Researcher: Which surface does this nanobody cover on its target, a YdhG-like domain-containing protein from Alphaproteobacteria?

Target: MPAAFKDAAVQAVFDQYEADVRDKLLSLRDLIFDQAALIPSVGPLSESLKWGQPAYHPVANRIGTTVRLDAIPGSGGAVALYVPCSTTLISDILTRYPDVFDSQGKRALVFAPDTPIPESELRHGIAMALTYHRRNVL

Starting binder: EVQLVESGGGLVQTGDSLRLSCAASGSISGLSIMAWFRQAPGKQRELVARVMGETNPIYADFAKVRFTISRDTAKQTVYLQMSSLRPEDTAVYYCAVKDFDVAYWGQGTQVTVSS

Predicted complex (target, then binder):
């Protein structure tokens, strides 16, 4: 079941995307909430806007890091899942799943408009982001 | 080091238009977010609009009919065209840039809309 929007401002941002882009971003949103629900230590998620980007992190401190979603400008409908570029998350995910994801530097996984989302691998990548501070990697 | 210089604020009457400009000095990426925020007295700073690159603007609900954000990447400049201004739009308007994990803020420009 898709998670309901609790913040009208976040819903309004999703409504501003073109339909195909919005549908793909909503799919990524569903995976984020699904993974949070499967990991008891993550607890409830905060959904907010950061610089006009839908943003997700565990409400409780020191569990995970912030995941952001957005369209990629000028790409014909590609979308991205962003993580803080100060983390090792993109490198860690690409090491675990070679040849599965496209990426942009240290900050994003990139999803082309007509390519299926690799859900199994992405669910694990999302779990890594949502538990980032619990893995003692510093 | 990135510095932001806003211009275009002032005192206007209800129904007037204003165009705000903000130029960034220093190097920012073409995929940075350039944005306008505003803060009215006694209120929290709120997003007005943002743009990544030169396309895909996102607006707050109050802004999406009356305001237009645009960006000239070559000049590293962001604009906010404000139309049909109302007294409720009175605020300090801040230019801001997020480049990777780093945020830069301008000093702000006052917009005052009289009835």
């Amino acid at each position: 079941m898709p998670a309901a929007f609790k913040d009208a401002a976040v819903q309004a941002v999703f409504d501003q995307y073109e339909a195909d882009v919005r549908d793909k971003l909503l799919s990524l949103r569903d995976l984020i909430f699904d993974q949070a629900a499967l990991i008891p230590s993550v607890g409830p998620l905060s959904e907010s806007l950061k610089w006009g980007q839908p943003a997700y992190h565990p409400v409780a401190n020191r569990i995970g890091t912030t995941v952001r979603l957005d369209a990629i400008p000028g790409s014909g409908g590609a979308v991205a899942l962003y993580v803080p570029c100060s983390t090792t998350l993109i490198s860690d995910i690409l090491t675990r799943y070679p040849d599965v994801f496209d990426s942009q530097g240290k900050r994003a996984l990139v999803f082309a408009p007509d390519t299926p989302i690799p859900e199994s691998e992405l669910r694990h990548g999302i779990a890594m982001a949502l538990t980032y501070h619990r893995r003692n990697v510093l | 080091e990135v510095q932001l210089v806003e211009s275009g604020g002032g005192l206007v009457q209800t129904g007037d238009s204003l165009r705000l400009s903000c130029a960034a000095s220093g190097s920012i990426s073409g995929l940075s977010i350039m944005a306008w925020f505003r803060q009215a007295p006694g209120k929290q700073r709120e997003l007005v609009a943002r743009v990544m690159g030169e396309t895909n603007p996102i607006y707050a609900d109050f802004a999406k009919v009356r305001f237009t954000i645009s960006r000239d990447t070559a000049k590293q400049t962001v604009y906010l065209q404000m139309s049909s201004l109302r007294p409720e739009d009175t605020a300090v308007y801040y230019c801001a840039v997020k480049d990777f994990d780093v945020a830069y803020w301008g000093q702000g420009t006052q917009v005052t809309v009289s009835s």

Modeller: Numbering sequentially along each chain, it covers the target's Trp51 loop, the helix bearing Val13 and Gln16, and a patch around Arg68, Asp70, Pro73, Cys85 and Arg107. Every structure and outcome here is computed, and none is measured.

Researcher: The first step mutates binder Thr55 to Arg and Phe100 to Asn. Thr55 grazes target Pro73 and Gly74, while Phe100 rests on target Arg107. What is the net effect?

Modeller: A predicted loss in binding. Arg55 skims Pro73, and Asn100 only brushes target Cys85 and Arg107. Binder Asp101 trades a backbone hydrogen bond with target Ser86 for a salt bridge to Arg68. Neither mutation can be blamed individually.

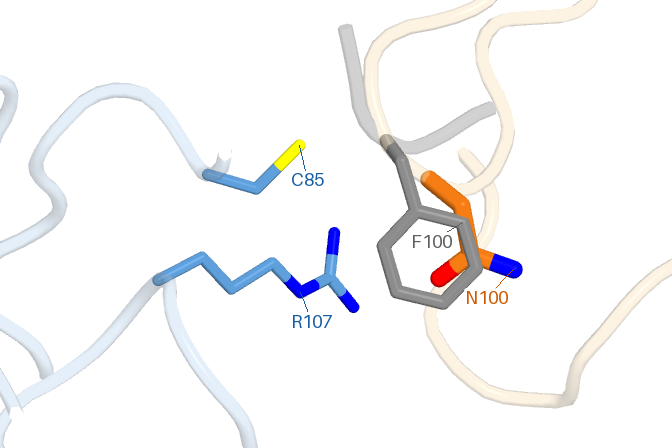
Phe100 to Asn near Cys85 and Arg107, with the old side chain gray, the new orange and target residues blue. Dashes in these pictures mark polar contacts in a single prediction; the text goes by what most predictions agree on, which may be fewer bonds.

Researcher: Leu31 in CDR1 lies against target Pro73 and Gln104. Does Leu31 to Lys bind worse?

Modeller: No, about equally in the prediction. Lysine keeps only a light touch on Gln104, suggesting that this packing matters little.

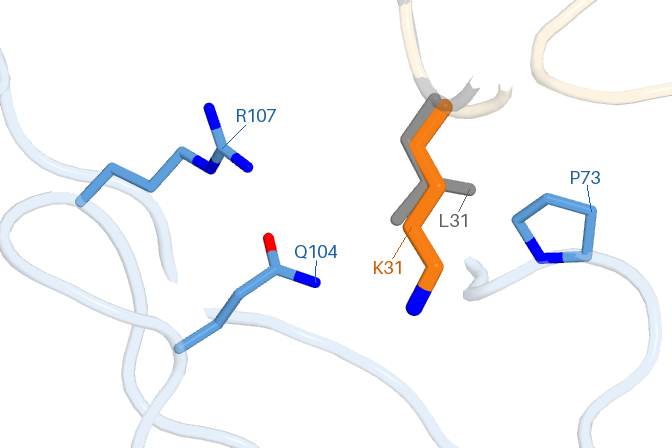
Leu31 to Lys, with target Pro73, Gln104 and Arg107.

Researcher: Asp101 in CDR3 packs against target Pro84 and Cys85, and hydrogen-bonds to the Cys85 and Ser86 backbone. Is Asp101 to Ser an upgrade?

Modeller: No, a large predicted downgrade, with no reliable binding pose. Serine probably lacks the reach and charge to replace the carboxylate.

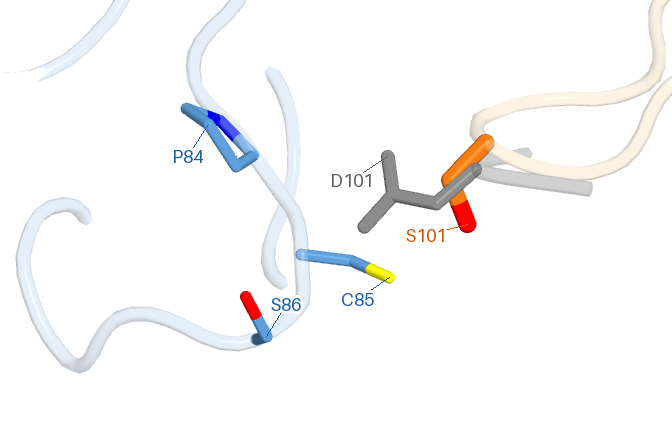
Asp101 to Ser, with target Pro84, Cys85 and Ser86.

Researcher: What is the net effect of Asp101 to His, at that same backbone contact?

Modeller: A large predicted loss, again without a trustworthy pose. Length alone apparently cannot substitute for negative charge near the target's arginines.

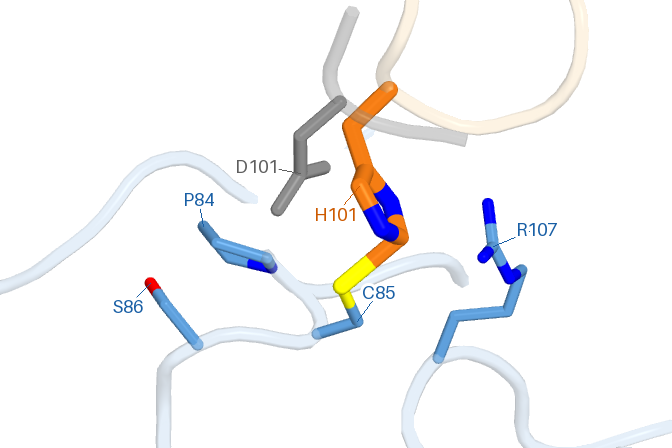
Asp101 to His, with target Pro84, Cys85, Ser86 and Arg107.

Researcher: Ile33 in CDR1 contacts target Trp51 and Gln53, and Ile58 in CDR2 contacts target Val13 and Gln16. Does Ile33 to Phe with Ile58 to His bind worse?

Modeller: Yes, far worse by prediction, and the binder's placement becomes uncertain. Either ring might crowd a snug site.

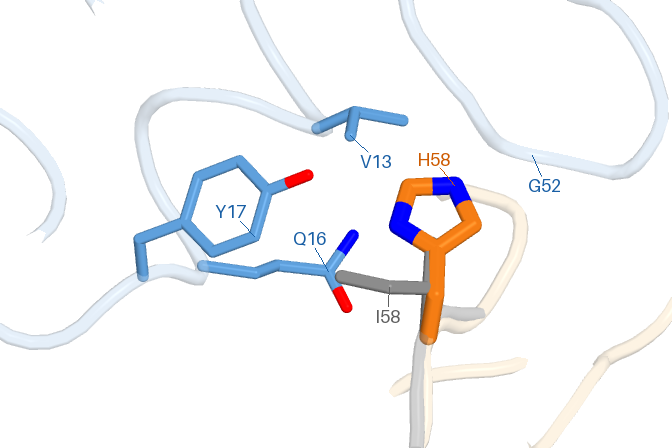
Ile58 to His, laid onto the earlier design's pose, with target Val13, Gln16 and Tyr17.

Researcher: Is Ile33 to Thr alone an upgrade against target Trp51 and Gln53?

Modeller: No, a steep predicted downgrade, leaving no dependable pose. Threonine is branched too, but smaller and polar, so it likely covers the tryptophan poorly.

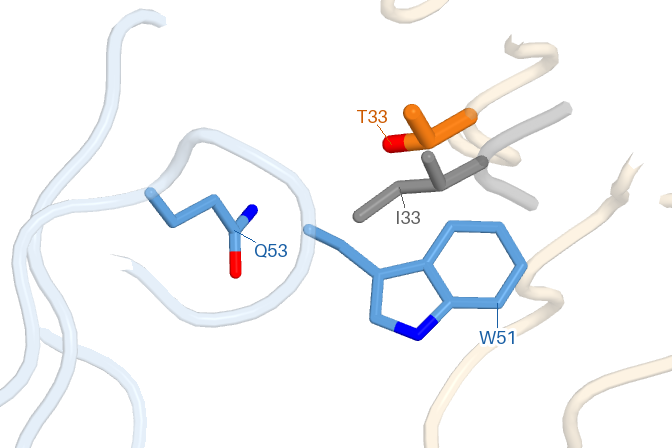
Ile33 to Thr, with target Trp51 and Gln53.

Researcher: What is the net effect of Ile58 to Leu, against target Val13 and Gln16?

Modeller: A large predicted loss, with no convincing pose. These side chains are isomers, so the helix seems to demand a particular shape as well as hydrophobicity.

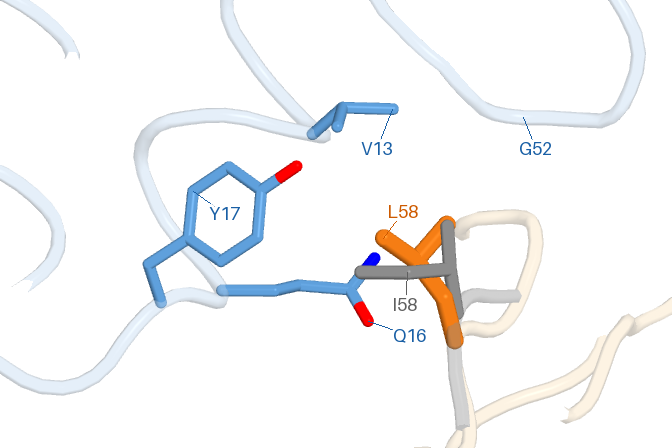
Ile58 to Leu, with target Val13, Gln16 and Tyr17.

Researcher: Pro57 grazes target Gln16, beside Ile58's helix contact. Does Pro57 to Ala with Ile58 to Tyr bind worse?

Modeller: Yes, much worse in the model, which cannot place it confidently. Given the leucine result, losing Ile58 is a plausible cause, though the mutations come together.

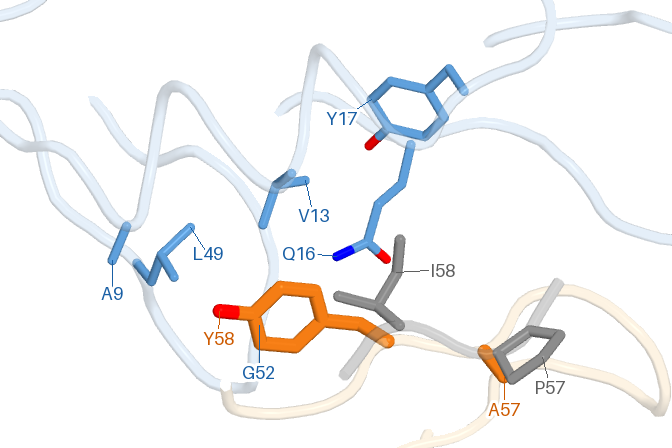
Ile58 to Tyr and Pro57 to Ala, with target Val13, Gln16 and Tyr17.

Researcher: Asn56 in CDR2 skims target Pro73, and Phe100 leans on target Arg107. Is Asn56 to Leu with Phe100 to Leu an upgrade?

Modeller: Yes, a predicted upgrade, and both mutations enter the best design so far. Leu56 settles against target Ala71, Ile72 and Pro73, while Leu100 brushes Cys85 and Arg107. Binder Asp101 again swaps its Ser86 bond for the Arg68 salt bridge. That swap also accompanies the first step's loss, so Leu56's nonpolar packing is the likelier explanation, though it isn't isolated.

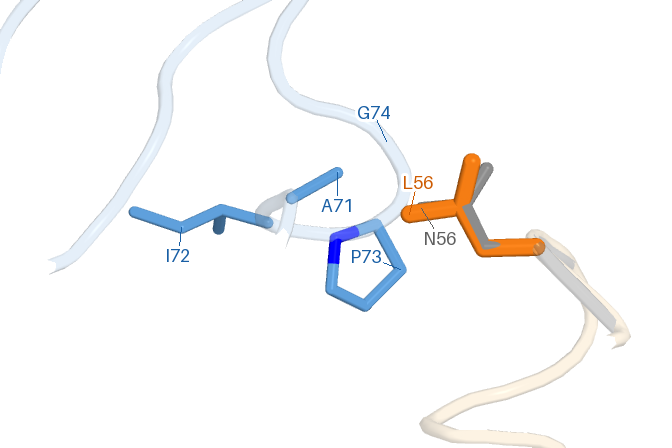
Asn56 to Leu, with target Ala71, Ile72 and Pro73.

Researcher: Tyr59 in CDR2 hydrogen-bonds through its backbone to target Gln16. What is the net effect of Tyr59 to Phe?

Modeller: No net effect is predicted, so tyrosine stays. The bond survives, as it needs no side-chain hydroxyl.

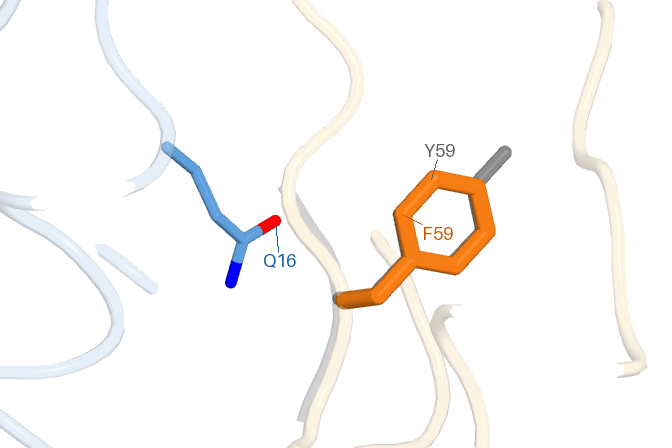
Tyr59 to Phe, with target Gln16.

Researcher: Val97 in CDR3 hardly touches target Trp51. Does Val97 to Ala bind worse alongside Tyr59 to Ser, at that Gln16 contact?

Modeller: No, about equally by prediction. Ser59 keeps the backbone bond and Ala97 still grazes Trp51, although binder Asp101 loses its Arg68 bridge. Neither original side chain appears essential.

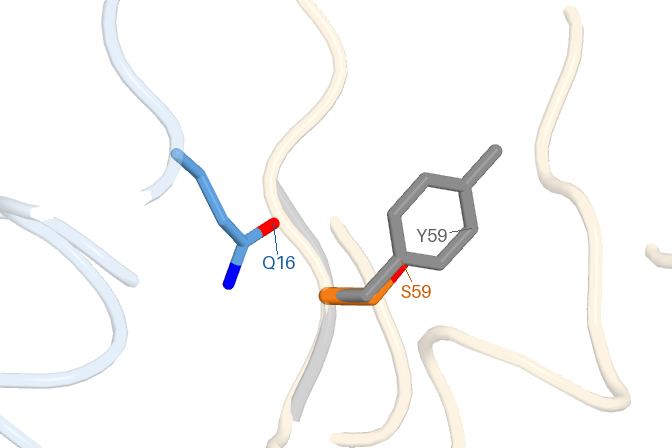
Tyr59 to Ser, with target Gln16.

Researcher: Lys98 in CDR3 packs against target Trp51, close to the positive target Arg68. Is Lys98 to Asn an upgrade?

Modeller: Yes, a predicted upgrade, and it is carried forward. Asn98 keeps the Trp51 contact, and binder Arg50 regains a hydrogen bond to target Gly52's backbone. A small neutral side chain probably helps by relieving repulsion from Arg68.

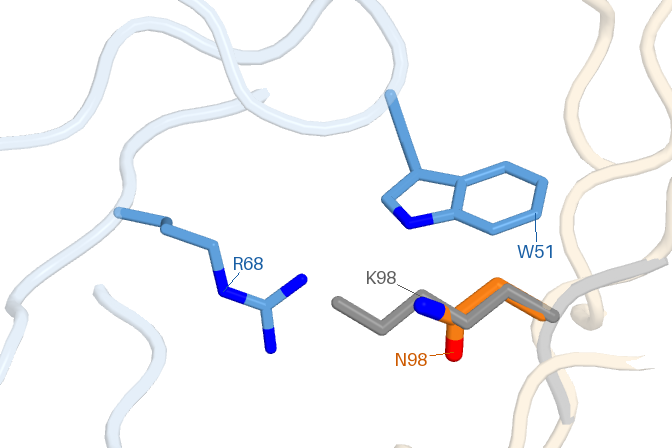
Lys98 to Asn, with target Trp51 and Arg68.

Researcher: What is the net effect of Val97 to Ile, at the fringe of target Trp51?

Modeller: Essentially none is predicted, so valine stays. The extra carbon still leaves only a glancing contact.

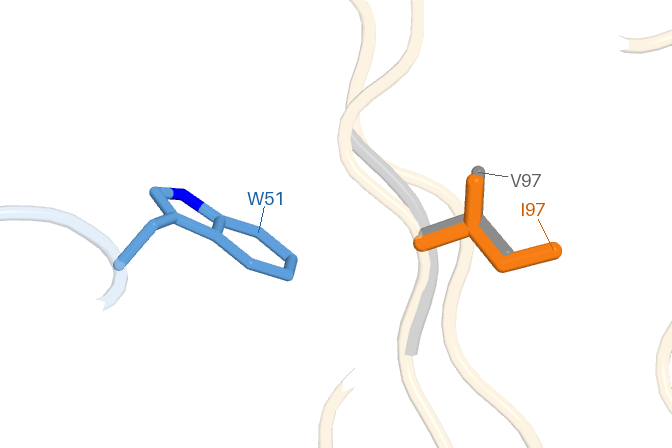
Val97 to Ile, with target Trp51.

Researcher: Gly30 in CDR1 has no stable target contact. Does Gly30 to Ser bind worse?

Modeller: No, about equally in the model. Serine makes no lasting contact either, and isn't kept.

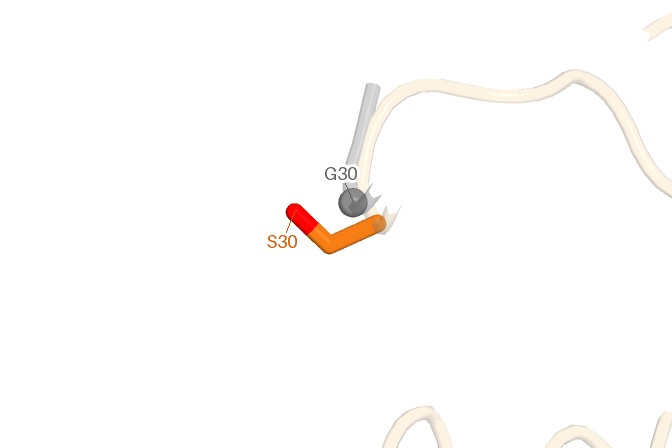
Gly30 to Ser, with no target residue close enough to draw.

Researcher: Tyr59 bonds to target Gln16, and Asn98 rests on target Trp51. Is Tyr59 to Gly with Asn98 to His an upgrade?

Modeller: No, a large predicted downgrade, although both contacts persist. Binder Leu31 gains packing on target Gln104, while Ile58 loses its contact with target Tyr17. Glycine might loosen the backbone beside Ile58, or histidine might fit poorly near Arg68. The contacts don't settle it.

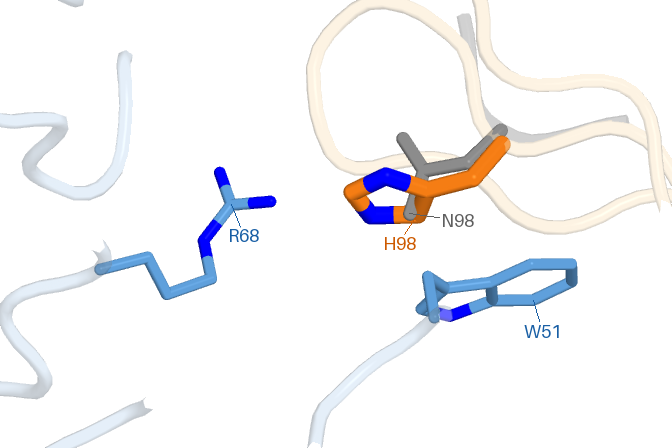
Asn98 to His, with target Trp51 and Arg68.

Researcher: What is the net effect of Pro57 to Lys, where proline skims target Gln16?

Modeller: A predicted gain, giving a new best design so far. Lys57 itself only grazes Gln16, but binder Leu56 now packs against target Tyr17. The benefit may be indirect, with a less constrained backbone letting its neighbor settle.

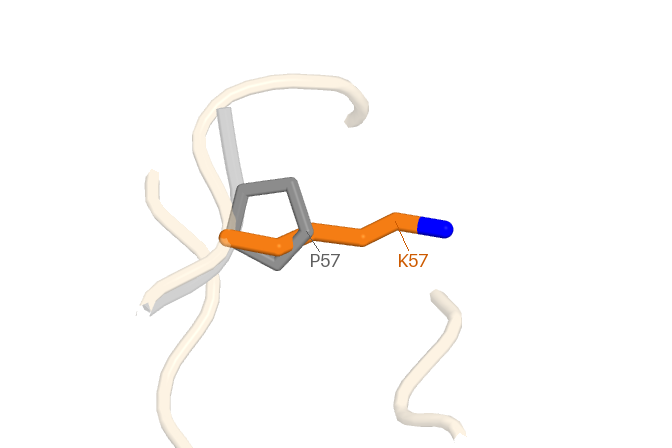
Pro57 to Lys, with no target residue close enough to draw.

Researcher: Leu56 now contacts target Tyr17, Ala71 and Pro73. Does Leu56 to Trp bind worse?

Modeller: Yes, far worse by prediction. Tryptophan keeps those contacts and adds a hydrogen bond to target Asp70. However, binder Arg50 loses its Gly52 bond and Ile58 loses Tyr17, so the bulky ring probably displaces its neighbors.

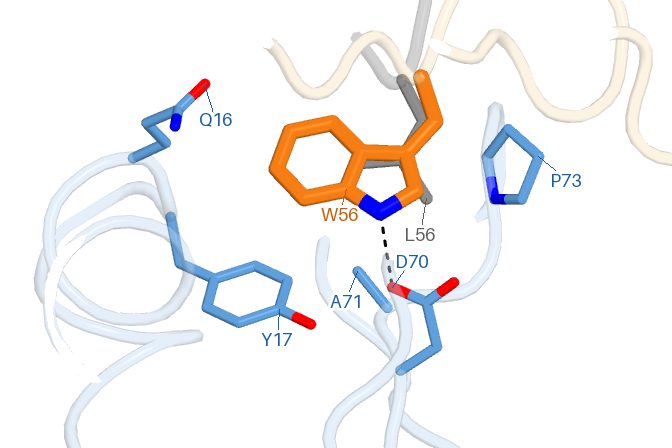
Leu56 to Trp, with target Tyr17, Asp70, Ala71 and Pro73.

Researcher: Asp101 now forms salt bridges with target Arg68 and Arg107 and packs against Cys85, while Ala103 touches target Trp51. Is Asp101 to Val with Ala103 to Ile an upgrade?

Modeller: No, a severe predicted downgrade. Val101 merely brushes Arg107, Ile103 still contacts Trp51, and binder Ile33 loses target Gln53. The missing charge fits the earlier Asp101 results, but crowding by Ile103 could contribute.

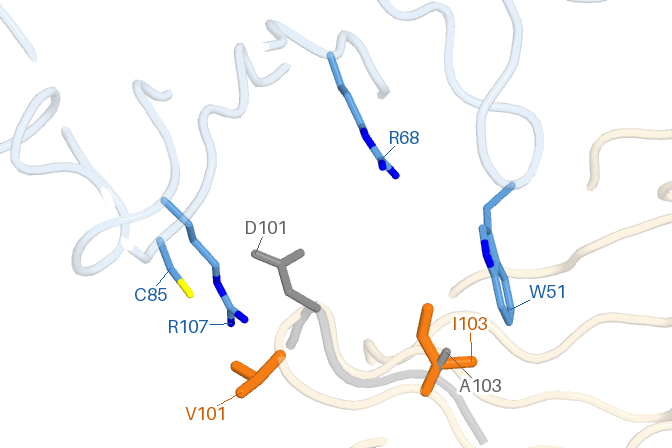
Asp101 to Val and Ala103 to Ile, with target Trp51, Arg68, Cys85 and Arg107.

Researcher: Which design is best overall?

Modeller: The one combining Asn56 to Leu, Pro57 to Lys, Lys98 to Asn and Phe100 to Leu. It is predicted to bind far better than the start, with a confidently modelled interface.

Final binder: EVQLVESGGGLVQTGDSLRLSCAASGSISGLSIMAWFRQAPGKQRELVARVMGETLKIYADFAKVRFTISRDTAKQTVYLQMSSLRPEDTAVYYCAVNDLDVAYWGQGTQVTVSS

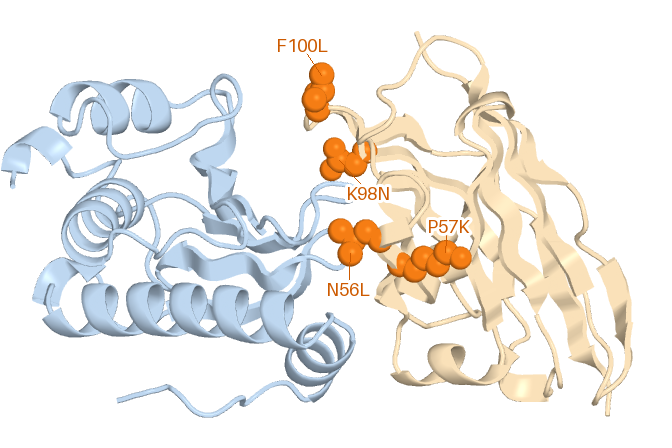
The whole final complex, with the target pale blue, the binder pale orange and the changed side chains as orange spheres.

Researcher: What does this target want from a binder?

Modeller: The predictions favor a largely nonpolar cradle for target Trp51, built from binder Ile33, Ala35, Phe37, Ala96, Ala103 and Trp105, with small, neutral Asn98 alongside. They favor opposite charges, with binder Asp101 facing target Arg68 and Arg107, and binder Arg50 facing target Asp70. In CDR2, they favor isoleucine's shape at 58 against the target helix, a medium-sized hydrophobic residue at 56, and lysine over proline at 57. Binder positions 30, 31, 59 and 97 tolerate some change, though glycine at 59 is suspect. They disfavor replacing Ile33, Ile58 or Asp101, putting a bulky ring at 56, or placing a positive charge beside target Arg68.